Interviewer: The site is a largely helical surface where greasy side chains lie among charged and polar ones, so a binder has to cover the former without stranding the latter away from water. The target is a hemerythrin-like domain-containing protein from Sulfolobaceae, and the binder is a 79-residue minibinder.

Target sequence: MMLNSIKTLMEEHTVILKALEILNVIDINENNMQDIKIIIDFIKNFVDNCHHVKEEKVLFDFLEHKGMVGGPIYVMVYEHNKLRDIINRIEARYNEFEELREDLNSLIVLLASHIDKENNVLFPTAESLLSDDENKVIYEKFERIEEEFGKERHERYIELIDTLYGRYINKKSNER

Starting binder: SEEARRIAREYLLEVKEELKKVSTREEKLEIIWKLWFKYASLVNKLSGQASKDFFDFVKELSSYDDLDEAVDKFLREVN

This is the structural model for those sequences.
Amino acid sequence: MMLNSIKTLMEEHTVILKALEILNVIDINENNMQDIKIIIDFIKNFVDNCHHVKEEKVLFDFLEHKGMVGGPIYVMVYEHNKLRDIINRIEARYNEFEELREDLNSLIVLLASHIDKENNVLFPTAESLLSDDENKVIYEKFERIEEEFGKERHERYIELIDTLYGRYINKKSNER
Amino acid sequence: SEEARRIAREYLLEVKEELKKVSTREEKLEIIWKLWFKYASLVNKLSGQASKDFFDFVKELSSYDDLDEAVDKFLREVN
């Protein structure tokens, strides 16, 4: 059975992957710019300031105590920092459309590859290392981080991505 | 299992080649763990126990002072 702490993070990955799929197909123009900014805000806040905080302050700390010191965790934290650099670059130059497309593509590749390593490697390994008691502590700490972030804010971000996904990915299905 | 041993052998062979390209322990540990991500994706499809065993295998490898000799030692053990 999947630990509920890991399940929480993997469920959030499905929302993040939807956001990346939108960014992959969205045309960069004035009509879509607000939606692009909404998705970047989602990545900056829901992903980097909540999801990654749960990983870095809670999950990775437990995994380091299980012997993942210096190697796997360093790779994950390095990639989180690289994402932050890309987001900062994007926020500085929304009106430079060719550069924005390149930055969005870099973000998509980085974050999709990062999630793949977590879903298929890091998290399965973590489940083999973590006890049920450790899982309980991790899950409680995740809940506190989500409370500080704002549970309604967390839910609102998910709904925003679902709405945009319907607009850009599922719109042909919805027109029928 | 035999499939897990085959994957561990292929992992060690690639580590051995990549270690030749660097000189510091930190660079070698980076190679060891970068390649763990690559091969662990294959091992994890076999079972949770195989996943844990492969992680413990690489963790043990990474604990040696001389990583080049450790790779050679581990290769002899899986061959």
């Amino acid at each position: 059975m999947m630990l509920n702490s890991i399940k929480t993070l993997m469920e959030e990955h499905t929302v993040i992957l939807k956001a990346l799929e939108i960014l992959n197909v969205i045309d960069i123009n004035e009509n879509n710019m607000q939606d692009i900014k909404i998705i970047i805000d989602f990545i900056k806040n829901f992903v980097d300031n909540c999801h990654h905080v749960k990983e870095e302050k809670v999950l990775f700390d437990f995994l380091e105590h299980k012997g993942m010191v210096g190697g796997p965790i360093y790779v994950m934290v390095y990639e989180h920092n690289k994402l932050r650099d890309i987001i900062n670059r994007i926020e500085a130059r929304y009106n430079e459309f060719e550069e924005l497309r390149e930055d969005l593509n870099s973000l998509i590749v980085l974050l999709a590859s990062h999630i793949d390593k977590e879903n298929n490697v890091l998290f399965p390994t973590a489940e083999s290392l973590l006890s049920d008691d450790e899982n309980k502590v991790i899950y409680e700490k995740f809940e506190r981080i989500e409370e500080e972030f704002g549970k309604e804010r967390h839910e609102r971000y998910i709904e925003l991505i679902d709405t945009l996904y319907g607009r850009y990915i599922n719109k042909k299905s919805n027109e029928r | 299992s035999e499939e897990a041993r085959r994957i561990a052998r292929e992992y060690l062979l690639e580590v051995k080649e990549e270690l030749k390209k660097v000189s510091t322990r930190e660079e070698k540990l980076e190679i060891i763990w970068k390649l763990w991500f690559k091969y662990a994706s294959l091992v994890n499809k076999l079972s949770g126990q195989a996943s844990k065993d492969f992680f413990d295998f690489v963790k043990e490898l990474s604990s040696y002072d001389d990583l080049d000799e450790a790779v050679d030692k581990f290769l002899r053990e899986v061959n």

How do they meet?

Designer: Every structure and binding effect here is computed, and none is measured. On binder helix 2, W33, W36 and F37 cover a patch around target P72 and V121, while N44 hydrogen-bonds to the target backbone. Helix 3 contributes F55 and K59.

Interviewer: What does S41K+K59F do to the binder?

Designer: It ranks worse than the start. Binder S41 only grazes target N120 and V121, whereas K59 hydrogen-bonds to the backbone of target K66 and rests against G67. A phenylalanine side chain cannot make that bond, but the variant has no reliable placement, so neither replacement can be singled out. Both are dropped.

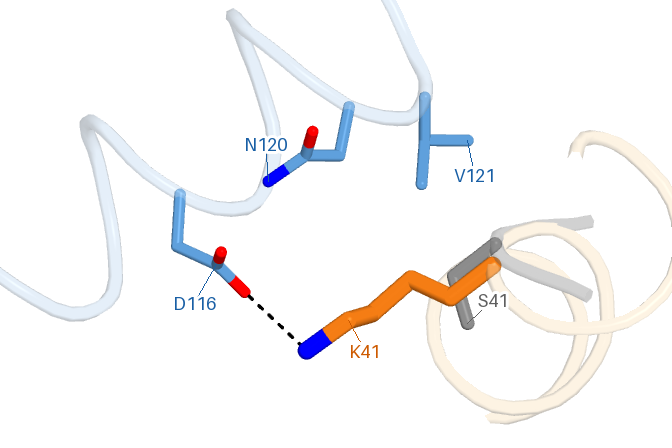
S41K near target D116, N120 and V121, with the old side chain in gray, the new one in orange and target residues in blue. Here and below, any dashes link polar atoms that lie close in one sampled model; the description keeps to bonds found in a majority of the models.

Interviewer: What about S51A+K52R, on helix 3?

Designer: Predicted affinity is about the same. Alanine gives up serine's faint contact with target P124 and T125. Arginine, where lysine just brushes target S128, hydrogen-bonds to that residue's backbone and lies against it and L129. The added contacts bring no net advantage, and the start stays.

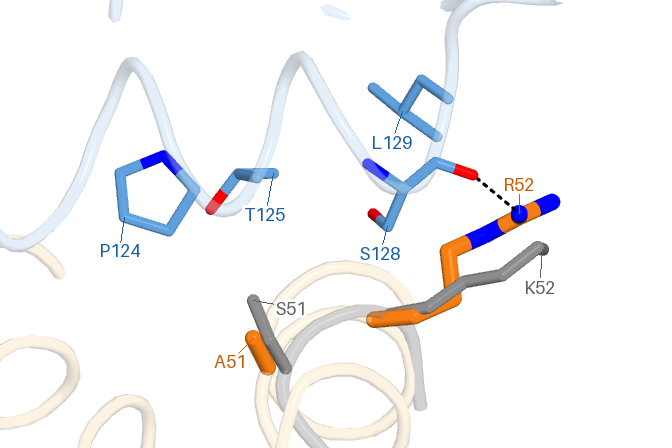
S51A+K52R beside target P124, T125, S128 and L129.

Interviewer: And A40G+S41K, on helix 2?

Designer: This pair is predicted to boost binding and becomes the best design so far. Binder K41 forms a salt bridge with target D116 and leans on N120. Position 40 skims target V121 as either residue, and binder W36 gains contact with target L122. The charge pairing is a plausible cause, though glycine may contribute.

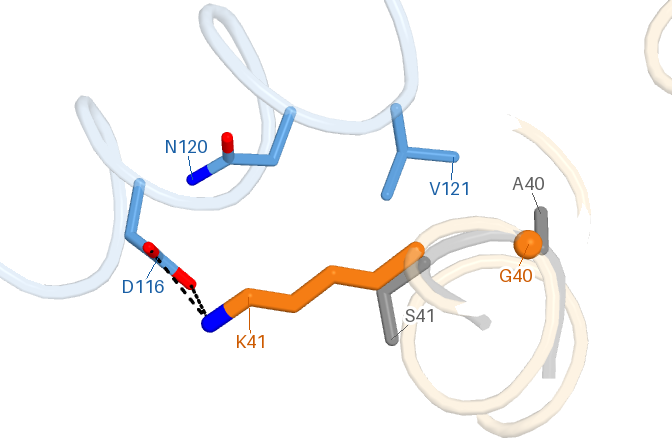
A40G+S41K with target D116, N120 and V121.

Interviewer: From there, how does F37L+F55V fare?

Designer: It comes out far behind in the prediction. Binder F37 sits among target P72, V75, M76, K117, V121 and L122, while F55 covers target M68, T125 and L129. Smaller side chains probably underfill these mostly nonpolar surfaces, but the variant's position is uncertain and the two effects cannot be separated.

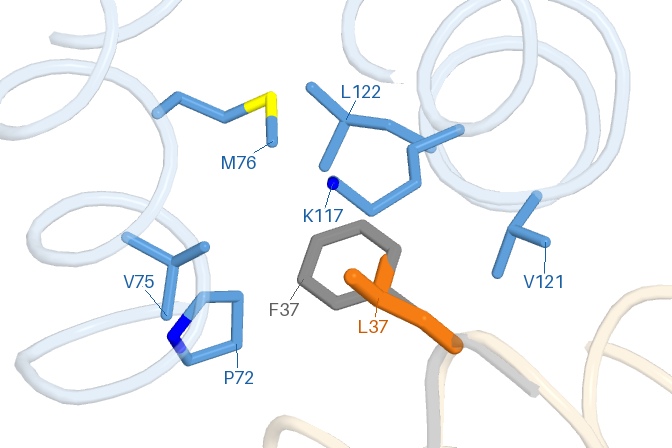
F37L, laid onto the earlier design's pose, among target P72, V75, M76, K117, V121 and L122.

Interviewer: What happens with W36A+G48H?

Designer: Predicted affinity decreases sharply. Binder W36 spans target P72, V121, L122 and T125, an area that alanine's methyl group could hardly cover. Histidine also adds bulk where binder G48 lies close to target S128. Either could matter, and no dependable complex emerges to distinguish them.

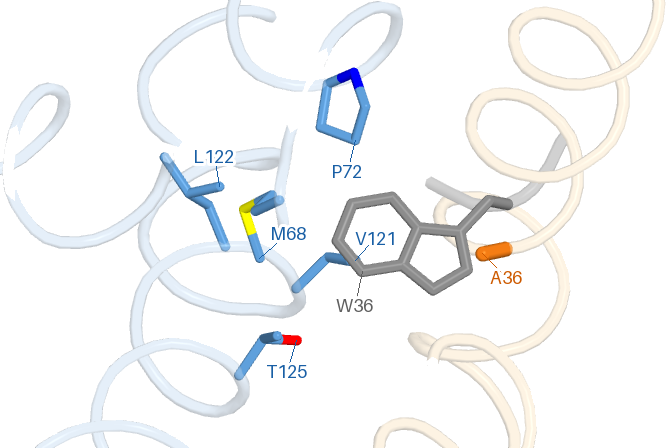
W36A facing target M68, P72, V121, L122 and T125.

Interviewer: How about E30F+D56E?

Designer: It ranks better, and both replacements carry forward. Binder E30, on helix 2, hardly reaches target Y74, but phenylalanine settles against Y74, V75 and Y78. An aromatic ring should suit these tyrosine rings and the valine better than a carboxylate does. Position 56 has no lasting target contact either way, so F30 is the likelier contributor, although it is not isolated.

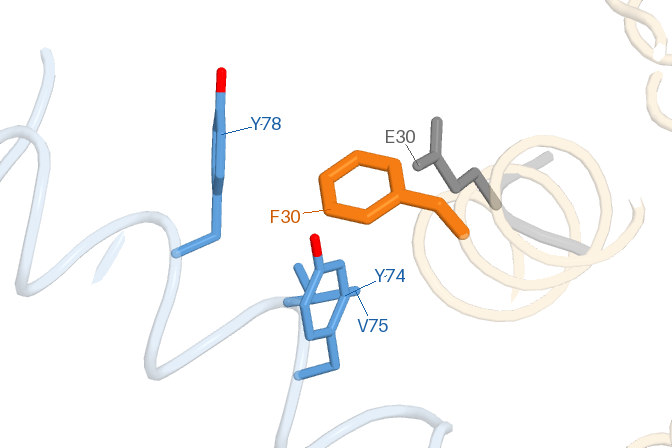
E30F beside target Y74, V75 and Y78.

Interviewer: What comes of F30K+W33F?

Designer: Predicted affinity is much lower than for the best design so far. Binder K30 keeps target Y74 but loses V75 and Y78, and binder F37 loses target L122. F33 still lies on target G71 and P72, as tryptophan does. Uncovering the tyrosine patch probably hurts, and the smaller ring at 33 may add to the cost.

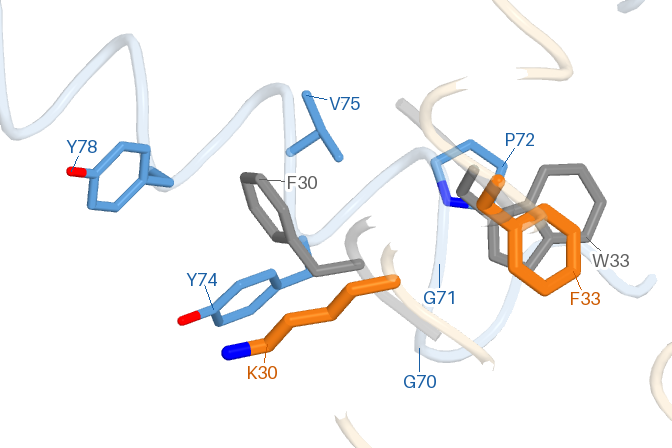
F30K+W33F with target G71, P72, Y74, V75 and Y78.

Interviewer: And the trial with F37K+K59Y?

Designer: It is predicted to diminish binding greatly. Binder K59 has only a glancing contact with target G67 in the best design so far, so suspicion falls on exchanging the well-surrounded F37 ring for a charge. That remains an inference, since the variant cannot be placed with confidence.

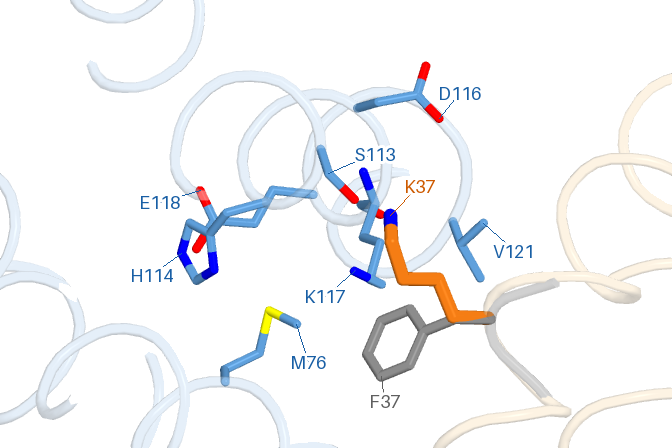
F37K, laid onto the earlier design's pose, near target M76, D116, K117 and V121.

Interviewer: Where does F30Y+F37R land?

Designer: Far behind in the prediction, with no trustworthy binding geometry. Tyrosine retains a ring that could face target Y74, V75 and Y78. Arginine brings a charge to the position nestled by target V121 and L122, where shedding water would be costly. It seems the more disruptive change, though that does not clear tyrosine.

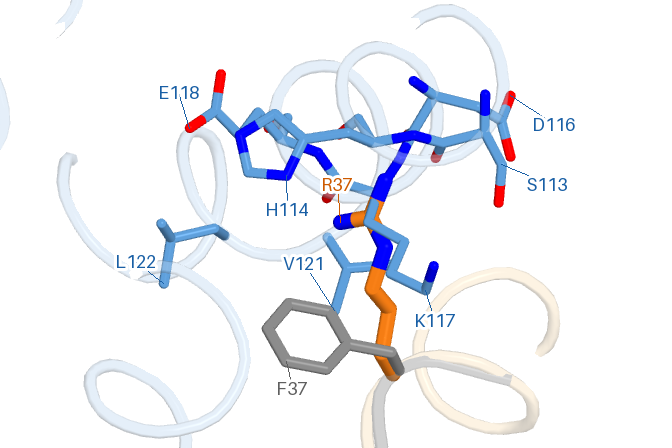
F37R, laid onto the earlier design's pose, near target D116, K117, V121 and L122.

Interviewer: What is the effect of L29V+F30V?

Designer: Predicted affinity decreases. Binder position 29 only skirts target G70 with either side chain. V30 touches target Y74 but no longer V75 or Y78, which suggests that this position needs reach as well as nonpolar character.

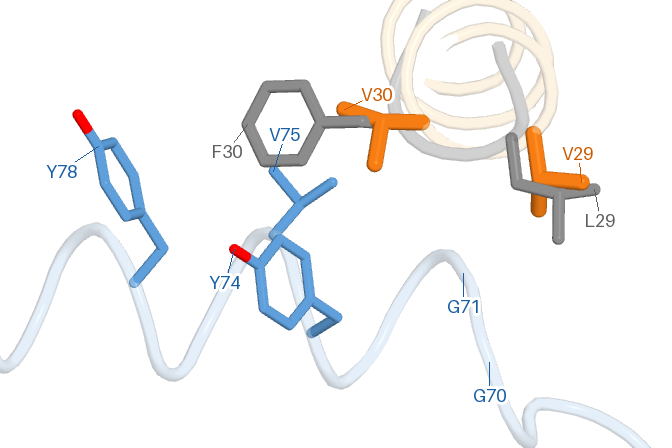
L29V+F30V beside target G70, Y74, V75 and Y78.

Interviewer: How does F30H+F37N compare?

Designer: It ranks far worse. Both phenylalanines give way to smaller, more polar residues, presumably a poor match for the target's tyrosine patch and the surface around M76 and V121. The modelled arrangement is too uncertain to assign new contacts.

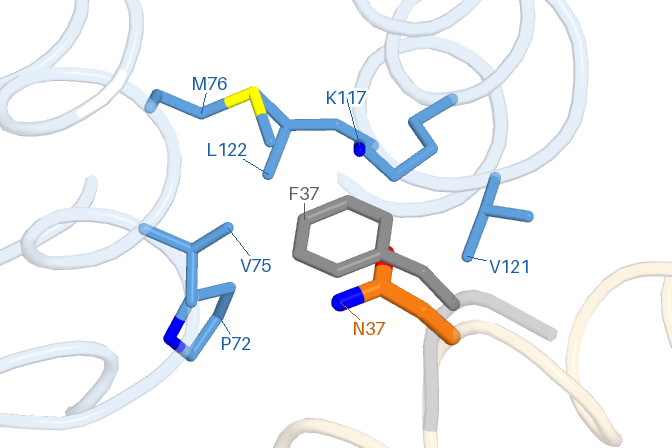
F37N among target P72, V75, M76, K117, V121 and L122.

Interviewer: What about N44V+K52H?

Designer: That pair is predicted to diminish binding. Binder N44 hydrogen-bonds to the backbone of target N120, which valine merely brushes. Binder K41 also shifts its packing from target N120 to V121. H52 gains a hydrogen bond to target S128, where lysine has no stable contact, but this apparently does not compensate.

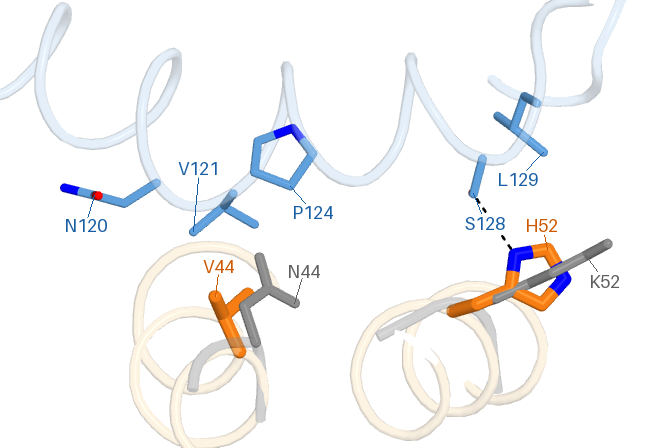
N44V+K52H with target N120, V121, P124 and S128.

Interviewer: And N44W+K52Q, at the same positions?

Designer: It comes out about level in the prediction and is not kept. Binder W44 also gives up the backbone bond, but rests on target P124, while Q52 just grazes target S128. A ring against proline may repay the lost bond in a way that valine cannot.

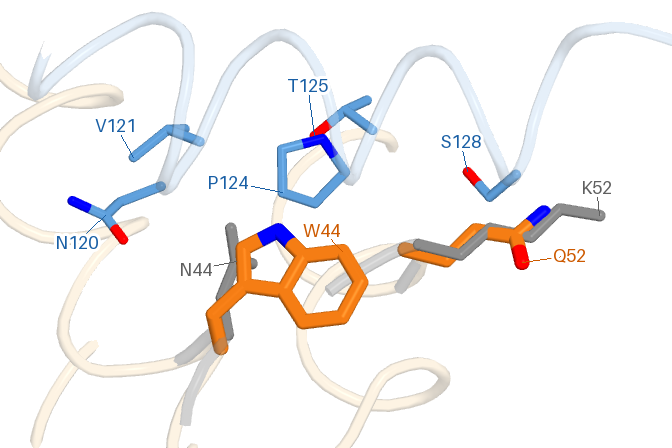
N44W+K52Q near target N120, P124 and S128.

Interviewer: What does F37L+K41F give?

Designer: Predicted affinity is far lower. Binder L37 still meets target V75, M76, K117 and V121, but misses P72 and L122. F41 stays against target N120 and forfeits the salt bridge to D116. Packing and charge pairing are lost together, so their shares are unknown.

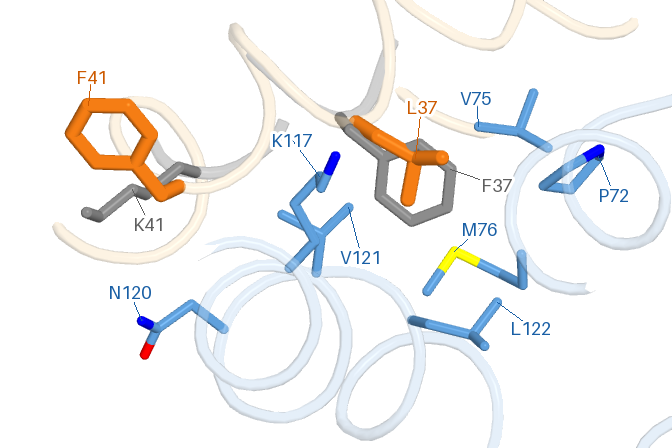
F37L+K41F with target P72, V75, M76, K117, N120, V121 and L122.

Interviewer: How does S51L fare?

Designer: Predicted affinity increases greatly, making this the best design so far. On helix 3, serine scarcely reaches target T125, whereas leucine fits against V121, P124 and T125. Binder N44 also picks up target P124, and binder K52 picks up target S128. As a lone replacement, leucine earns the credit, probably by filling nonpolar space that serine and alanine are too short to occupy.

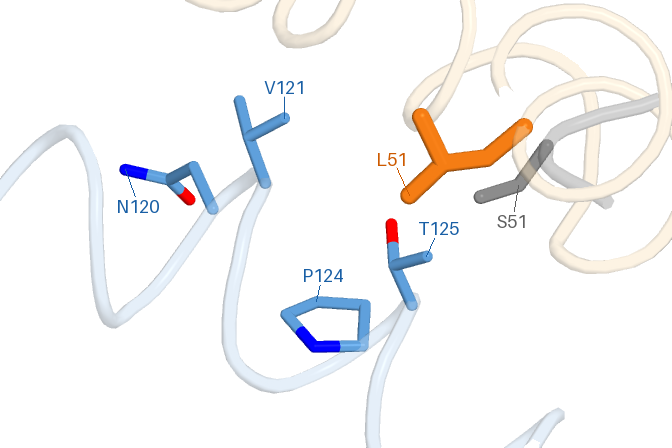
S51L beside target N120, V121, P124 and T125.

Interviewer: What happens with N44Y+K59S?

Designer: Predicted affinity is essentially unchanged, so neither is retained. Binder Y44 trades the backbone hydrogen bond for packing against target N120, and keeps contact with P124. S59 lets go of target G67, while binder K41 and L51 lose their packing on target N120 and T125, respectively. The ring may offset those losses, or they may matter little.

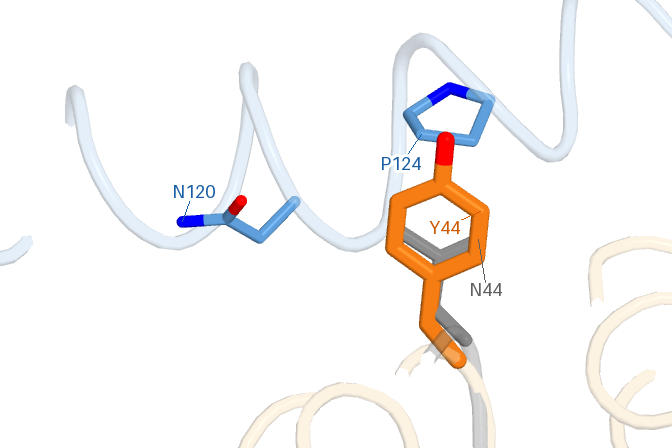
N44Y next to target N120 and P124.

Interviewer: Which design is best overall?

Designer: The one carrying E30F+A40G+S41K+S51L+D56E. It ranks far better than the start, and its interface is predicted with confidence.

Final binder: SEEARRIAREYLLEVKEELKKVSTREEKLFIIWKLWFKYGKLVNKLSGQALKDFFEFVKELSSYDDLDEAVDKFLREVN

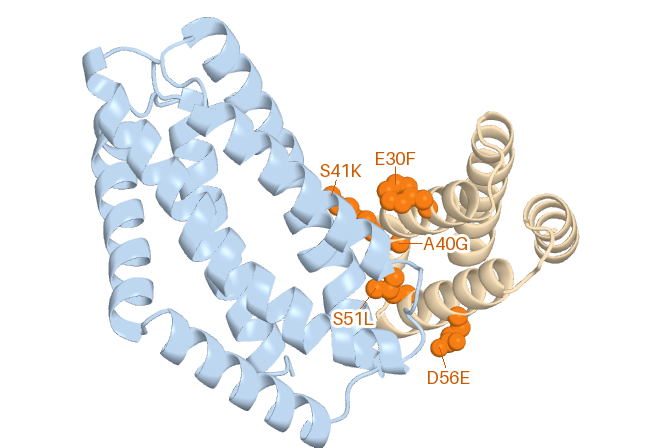
The whole final complex, with the target in pale blue, the binder in pale orange and side chains that differ from the start as orange spheres.

Interviewer: So what does this target want from a binder?

Designer: The predictions favor a broad aromatic face on binder helix 2: F30 against target Y74, V75 and Y78, W33 over target G71 and P72, and W36 and F37 around target P72 and V121. On helix 3, they favor F55 against target M68 and L129, and L51 against target V121, P124 and T125. The evidence for leucine is the cleanest, because the rest comes from paired replacements.

Around that core, they favor a positive side chain at binder position 41 to pair with target D116. Position 44 appears to accept either a hydrogen-bonding asparagine or an aromatic ring, while extra hydrogen bonds from position 52 show no clear benefit. What they disfavor is shrinking the core aromatics or making them polar or charged, especially F37: every variant that replaces it comes out far behind in the prediction.